Working through a minibinder against a PsbP C-terminal domain protein, one variant at a time

Target, a PsbP C-terminal domain-containing protein from Myxococcia: MVSYRPTLLFTLKRTLRRVSIACLMLSMMWGLLGCTRKGLDGNWVYHKGPLEYKIGQVNRDWRKVKFTQNDIAFYNSQYKAIVQINATCRKDYEDTTLKNLTDHLIYGFRDRKFIIQEKRKIDRRDALYTELKATLDGVSVQAALLVIKKNECIFDFAYITRPWNFKRGINTFHRVIYGFQVFRS
Starting binder, a 71-residue minibinder: MNLEEALENYEEYFPPEFVPQIKKAFRGLYYNGDTSGLDALRRRLAELDPEYAEMFEDLRELIEELRRERQ

Structure prediction before any mutation:
């Protein structure tokens, strides 16, 4: 089966069907978002069939949550921030630019204002790092994204907050992406 | 993070005419535990735009956390 690569809007809406994104950004953490650790082990390695990849750690202020259509997600209730990670493995992605993959990832973001978009080196590969302000379902957000291709897979990293909370978790997001490493099985 | 860093990080998101009042109120909260006037200021901000009240509450929660860590 060919893996579907979800957009950020799709993953948020599907995971939070009974709670709007505005409610998540405004309200207390919802206990039904799950406490599962399936797939991510104690060494911060995610297992997905033959694919194994490591991410940088988050501290105990970040609770692991289960999002449908994502490999890994974390939520920080102190400043209502989300970190999402997903891998999609398809051979035909080798011809798709990182810019086009990033544009697809932010489908549904409106009123986009790009702050940074530049190449970075992660796990010895070129990646596209993006920061932007936007509106998502009528809610002002600020996001940091990293899109990287490795071993015929696309890895999508996203950090999403309300704009005024962005600086509080950005260093955590940087630790997550710069700890990224892909293992071969 | 310290008090003045928190105030600096958030102040650009508020209407400029409110920034002095907001900083004064949160310094009072931080140093003296003074909560007087905070709800009134939040309500005035909410009348302009509900988003300003959300920003105010997020900053209030941060300042209260910093105050607890100081004690």

The binder sits on a patch of the target centered on Trp164, with Pro163 and Asn165 beside it. The patch is rich in positive charge: Lys80, Lys133, Arg162, Lys167 and Arg168 all lie in or around it. The binder meets it with two helices. Helix 1 brings Tyr10 and Tyr13, and helix 4 brings Glu51, Glu54, Met55, Asp58, Leu62 and Glu65. Both the structures and the outcomes below are computed, not measured: each effect comes from comparing how a structure prediction model scored the interface of each design. Each variant is built on the reference, meaning the best design so far.

The first variant was Y10R+Y13F+E54Y. In the starting design, the binder's Tyr10 packed on Trp164 and hydrogen-bonded to Asn165, Tyr13 lay against Pro163 and Trp164, and Glu54 formed salt bridges with Lys80 and Arg162 while also touching Trp164. The variant scored far below the reference, which stayed as it was. The model found no placement it trusted, so there are no new contacts to read. Losing Glu54's negative charge beside two positive residues is one plausible cause, but three edits came together.

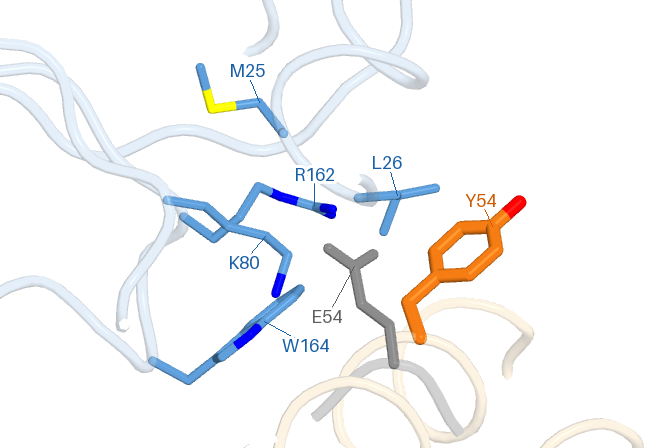
Close-up of E54Y, with the old side chain in gray, the new one in orange and the target's Met25, Leu26, Lys80, Arg162 and Trp164 in blue. Throughout, dashed lines are the polar contacts of just the one model drawn; only those that persist from model to model count as bonds in the text.

Next came M55F+D58G+E61D, all on helix 4. Met55 packed on Trp164. Asp58 made a salt bridge with Lys80, hydrogen-bonded to Trp164 and Asn165, and packed on Trp164. Glu61 only grazed Gln78. This variant is predicted to impair binding severely, so none of it was kept. The docked arrangement was again uncertain. Glycine has no side chain to replace Asp58's charge and hydrogen bonds, which may explain much of the loss, though the larger Phe55 could also have contributed.

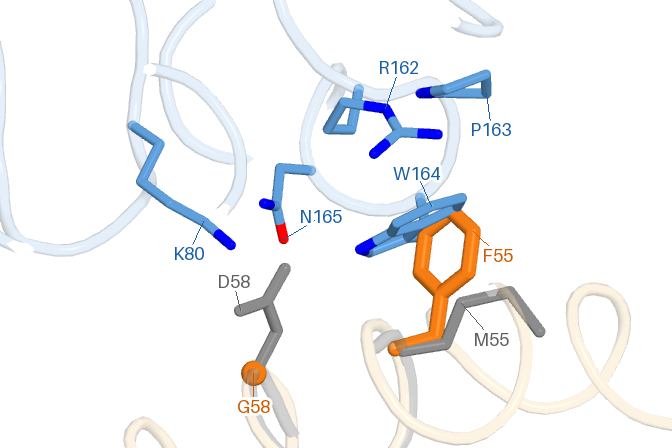
Close-up of D58G and M55F, laid onto the earlier design's pose, with the target's Lys80, Arg162, Pro163, Trp164 and Asn165.

N9D+E12K changed two helix 1 positions at the edge of the site. Asn9 came close to the target's Lys167 without making much of it, and Glu12 had no steady contact. The variant ranked better and became the new reference, so Asp9 and Lys12 were carried forward. Asp9 now formed a salt bridge with Lys167, the likely source of the gain. Lys12 put a like charge near the same lysine, which would not be expected to help by itself.

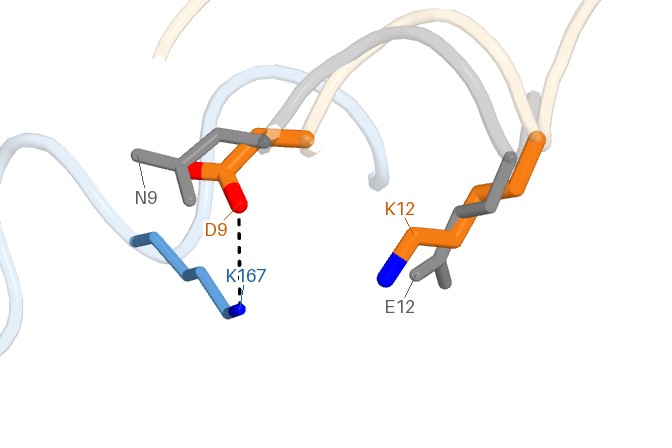
Close-up of N9D and E12K beside the target's Lys167.

D9F+G28A+M55P put a phenylalanine where the new aspartate had been bridging Lys167. It also changed Gly28, a helix 2 residue away from the target, and replaced Met55, which still packed on Trp164. Predicted binding was greatly reduced, and the reference stood. No reliable pose came out. Proline usually disrupts a helix, and position 55 is within helix 4, so M55P is a strong suspect, but the loss of Asp9's charge cannot be separated from it.

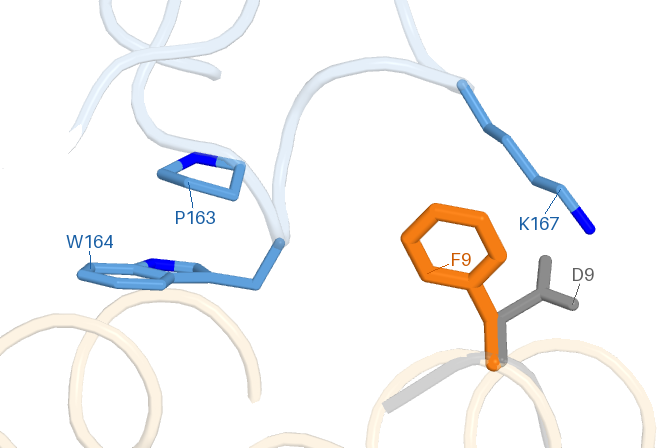
Close-up of D9F, laid onto the earlier design's pose, with the target's Pro163, Trp164 and Lys167.

E51D+D58R tested two acids on helix 4. Glu51 bridged Arg162 and packed on Trp164, while Asp58 held Lys80, Trp164 and Asn165 as before. The pair is computed to be highly unfavorable, and it was dropped. The model could not place the variant with confidence. The likeliest reason is Arg58, which sets a positive charge near Lys80, where a negative one had been. E51D keeps the charge on a shorter side chain, and its own effect is unknown.

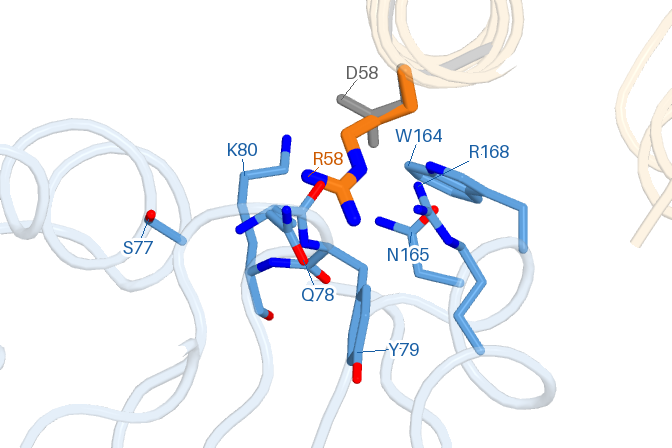
Close-up of D58R, laid onto the earlier design's pose, with the target's Ser77, Gln78, Tyr79, Lys80, Trp164, Asn165 and Arg168.

D9F+M55D returned to two positions already seen: Asp9, with its salt bridge to Lys167, and Met55, against Trp164. It ranked far worse than the reference, which was retained. The interface was not resolved with any certainty. One edit removed a charge facing a lysine and the other put a charge where a nonpolar side chain had met an aromatic ring. Either could plausibly hurt.

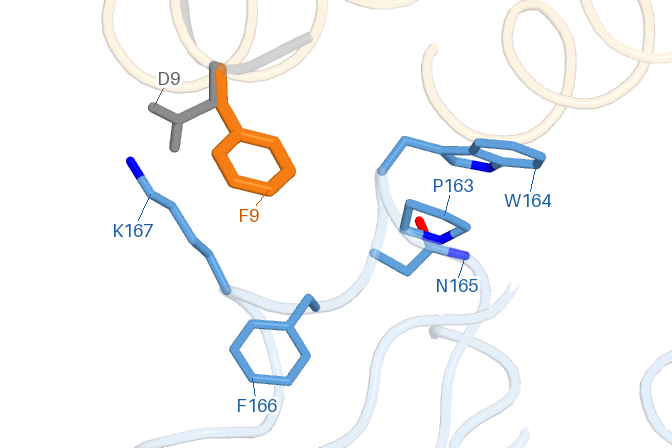
Close-up of D9F, laid onto the earlier design's pose, with the target's Pro163, Trp164, Asn165, Phe166 and Lys167.

Y10L+E51M replaced two polar-capable residues with nonpolar ones. Tyr10 packed on Trp164 and hydrogen-bonded to that residue's backbone and to Asn165; Glu51 bridged Arg162 and packed on Trp164. Predicted binding fell sharply, so both original residues stayed. No dependable contacts could be read from the model. Leucine cannot hydrogen-bond through its side chain and methionine cannot pair with Arg162, so the lost polar contacts are a reasonable explanation for the pair.

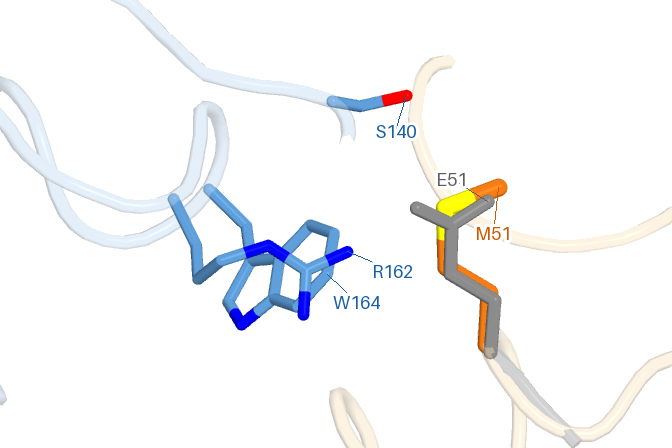
Close-up of E51M, laid onto the earlier design's pose, with the target's Ser140, Arg162 and Trp164.

E11A+E61D+R70A touched only residues with no steady target contact in the reference: Glu11 on helix 1, and Glu61 and Arg70 on helix 4. The variant scored above the reference and replaced it, so Ala11, Asp61 and Ala70 were carried forward. None of the three new residues gained a steady contact either. The contacts therefore don't explain the improvement, and it can't be assigned to any one edit.

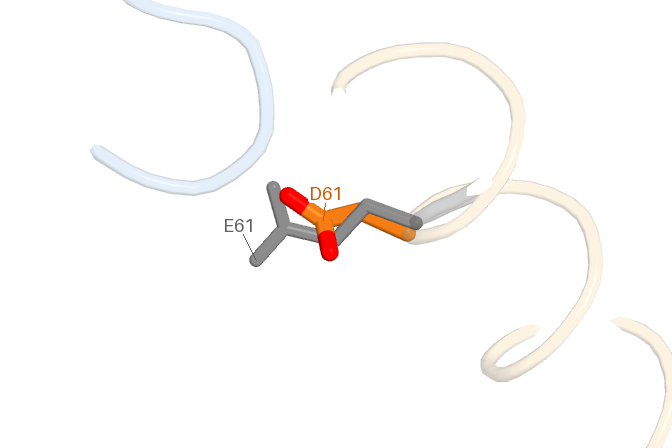
Close-up of E61D, where no target residue is close enough to be drawn.

P16E+Q21E+D49S also worked away from the target, with Pro16 and Gln21 on helix 2 and Asp49 in a loop. None had a steady contact. Predicted binding was essentially unchanged, and the reference was kept without these edits. The new residues didn't reach the target either, which fits the flat result.

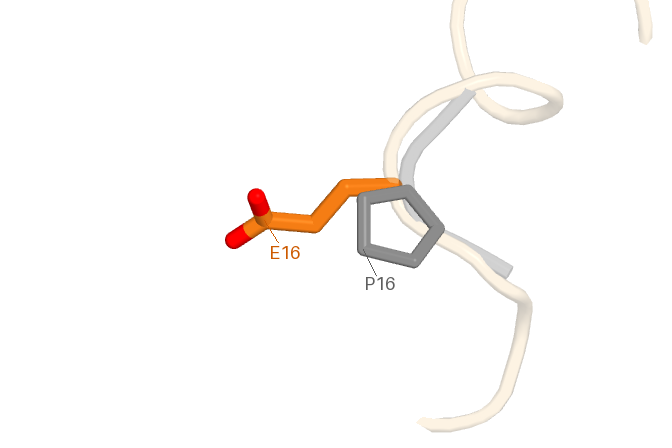
Close-up of P16E, where no target residue is close enough to be drawn.

L48K+E57D+E65K combined two positions without target contact, Leu48 on helix 3 and Glu57 on helix 4, with Glu65, which formed a salt bridge with Arg168. The variant is predicted to improve binding and became the reference, carrying Lys48, Asp57 and Lys65 forward. Lys65 packed on Gln78 instead, and the bridge to Arg168 was gone. That bridge was evidently not essential in this setting, but the contacts don't show which edit brought the gain.

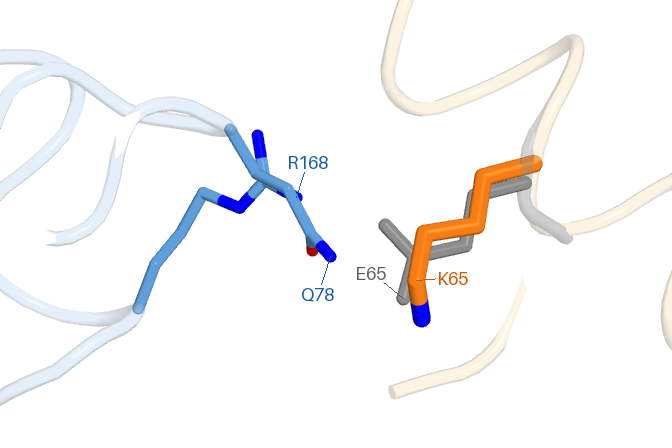
Close-up of E65K with the target's Gln78 and Arg168.

E51Q+E54S+K65I took the charge from three helix 4 positions: Glu51 with its Arg162 bridge, Glu54 with its bridges to Lys80 and Arg162, and the new Lys65 on Gln78. The result was far worse than the reference, which did not change. The pose could not be trusted. Glutamine and serine are polar but uncharged, so a likely reason is that neither can replace a salt bridge.

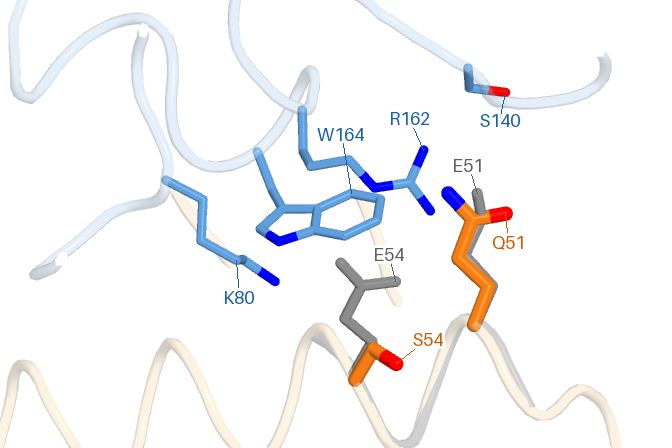
Close-up of E51Q and E54S, laid onto the earlier design's pose, with the target's Lys80, Ser140, Arg162 and Trp164.

Y10F+Y13E changed both helix 1 tyrosines, Tyr10 on Trp164 and Asn165, and Tyr13 on Pro163 and Trp164. It is computed to be strongly unfavorable and was not kept. This time the contacts were readable. Phe10 still packed on Trp164 but lost the hydrogen bond to Asn165. Glu13 gained a salt bridge with Lys133 and still touched Trp164, but lost Pro163. The new bridge apparently did not make up for the lost aromatic and polar contacts.

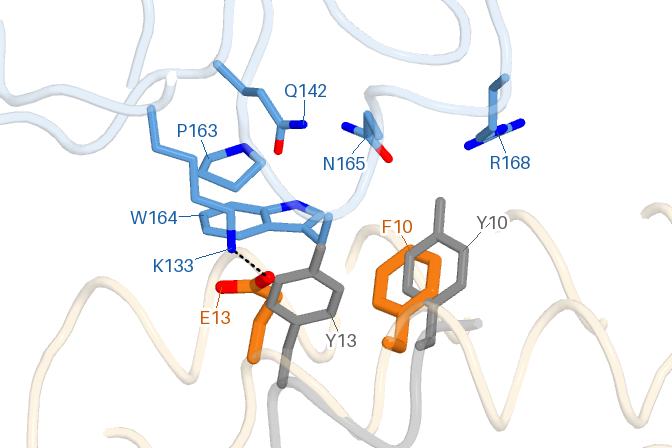
Close-up of Y13E and Y10F with the target's Lys133, Gln142, Pro163, Trp164, Asn165 and Arg168.

Y10F+M55A paired the same Tyr10 edit with a trimmed Met55, which had packed on Trp164. The variant ranked worse, a clear drop though not among the largest, and the reference held. Phe10 again kept Trp164 and lost Asn165. Ala55 still touched Trp164, and Glu51 picked up a hydrogen bond to Ser140. The missing hydrogen bond and alanine's smaller surface are both likely contributors.

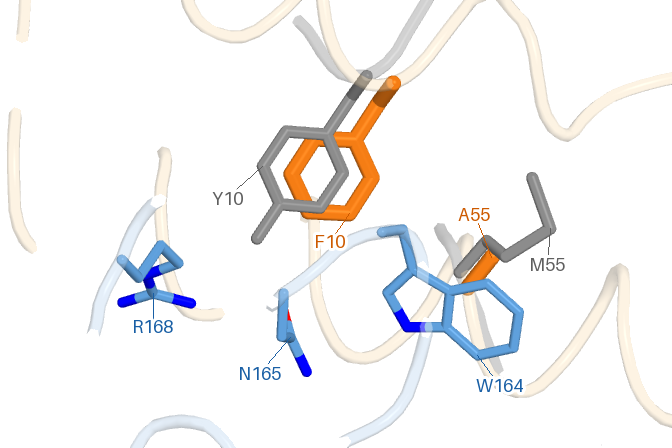
Close-up of Y10F and M55A with the target's Trp164, Asn165 and Arg168.

Y13E+K23R+M55A brought back two of these edits and added Lys23, a helix 2 residue that doesn't touch the target. Tyr13 had been on Pro163 and Trp164, and Met55 on Trp164. Predicted binding was again much reduced, leaving the reference in place. Glu13 bridged Lys133 but lost Pro163, Ala55 kept Trp164, Glu51 again reached Ser140, and Arg23 made no steady contact. Replacing an aromatic ring with a charged chain at position 13 is the likeliest problem.

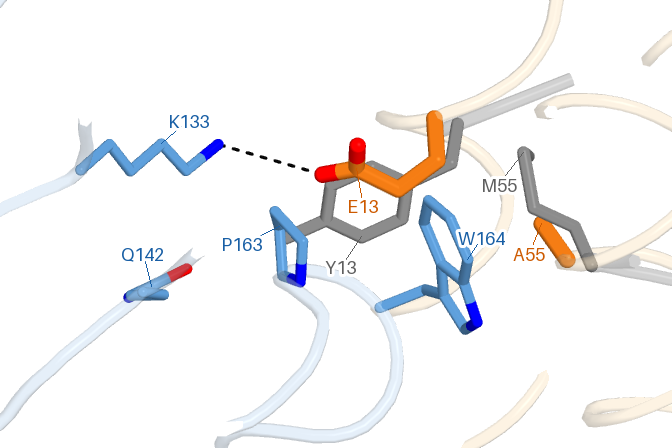
Close-up of Y13E and M55A with the target's Lys133, Gln142, Pro163 and Trp164.

E54Q+L62D+K65Y altered three helix 4 residues: Glu54, bridging Lys80 and Arg162; Leu62, packed on Arg168; and Lys65, on Gln78. The variant scored far below the reference and was set aside. No confident arrangement emerged. Gln54 is close to glutamate in size but has no charge, so the lost bridges may matter. Asp62 put a negative charge near Arg168, yet any benefit did not rescue the set.

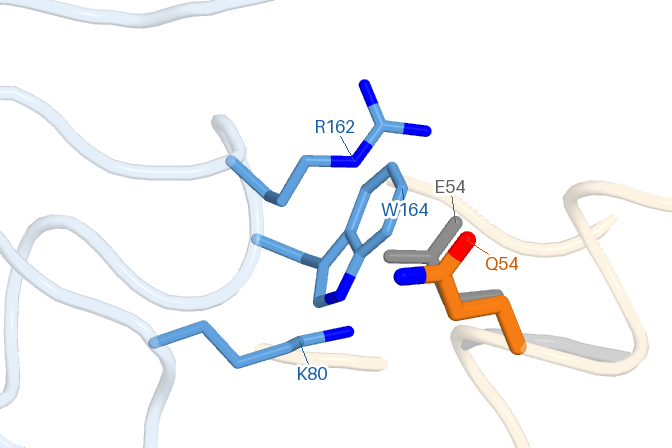
Close-up of E54Q, laid onto the earlier design's pose, with the target's Lys80, Arg162 and Trp164.

Y13S+M55F+L62E replaced Tyr13 on Pro163 and Trp164, Met55 on Trp164, and Leu62 on Arg168. Binding is predicted to be badly impaired, and the reference was unchanged. The model was unsure of the pose. Serine is small and has no ring to lay against Pro163 and Trp164, which offers one likely reason among three edits.

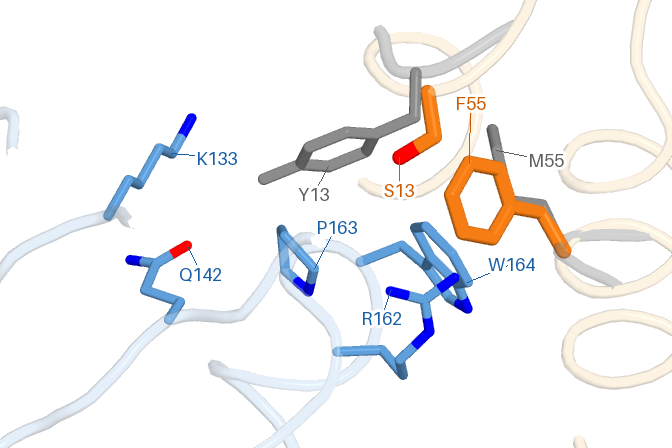
Close-up of Y13S and M55F, laid onto the earlier design's pose, with the target's Lys133, Gln142, Arg162, Pro163 and Trp164.

Y13E+E51Y+M55V changed three residues that all met Trp164; Tyr13 also touched Pro163, and Glu51 also bridged Arg162. It ranked far worse, and nothing was carried forward. Contacts could not be assigned with confidence. Tyr51 has no negative charge for Arg162, and Glu13 had already appeared in two poorly ranked variants, so both are suspects.

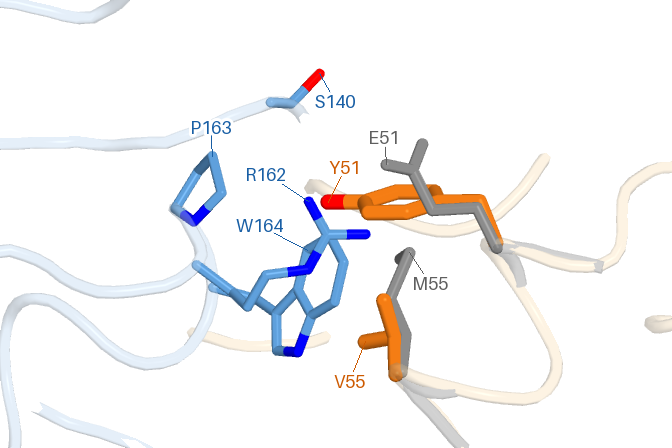
Close-up of E51Y and M55V, laid onto the earlier design's pose, with the target's Ser140, Arg162, Pro163 and Trp164.

The best design is therefore the start plus N9D+E12K, E11A+E61D+R70A and L48K+E57D+E65K. It is predicted to rank far better than the start, with a confident interface.

Final binder: MNLEEALEDYAKYFPPEFVPQIKKAFRGLYYNGDTSGLDALRRRLAEKDPEYAEMFDDLRDLIEKLRREAQ

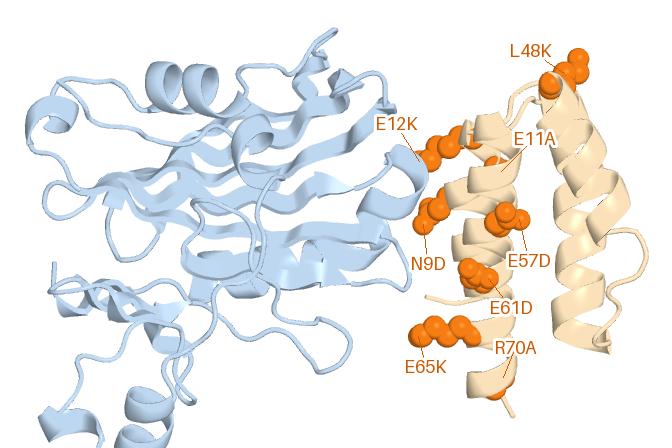
The whole final complex, with the target in pale blue, the binder in pale orange and the side chains that differ from the start as orange spheres.

What the predictions favor for this target is a binder that surrounds Trp164 and answers the positive charge around it. On helix 1, keep tyrosine at 10, for its ring against Trp164 and its hydrogen bond to Asn165, and at 13, for its ring against Pro163 and Trp164. Position 9 suits an aspartate facing Lys167. On helix 4, keep glutamate at 51 for Arg162, glutamate at 54 for Lys80 and Arg162, and aspartate at 58 for Lys80, Trp164 and Asn165. Keep methionine at 55 and leucine at 62: every replacement tried at either lost, though always alongside other edits. Position 65 tolerated a switch from glutamate to lysine, while isoleucine and tyrosine there appeared only in variants that failed.

Avoid uncharged or positive side chains where an acid faces Lys80 or Arg162, and don't trade Tyr13 for a glutamate to reach Lys133. An extra salt bridge is not a reliable gain if it costs contact with Pro163 and Trp164. Positions away from the target can still shift the prediction, for reasons the contacts don't reveal. Since nearly all these edits were tested in groups, single-residue variants would be the natural way to firm up each lesson.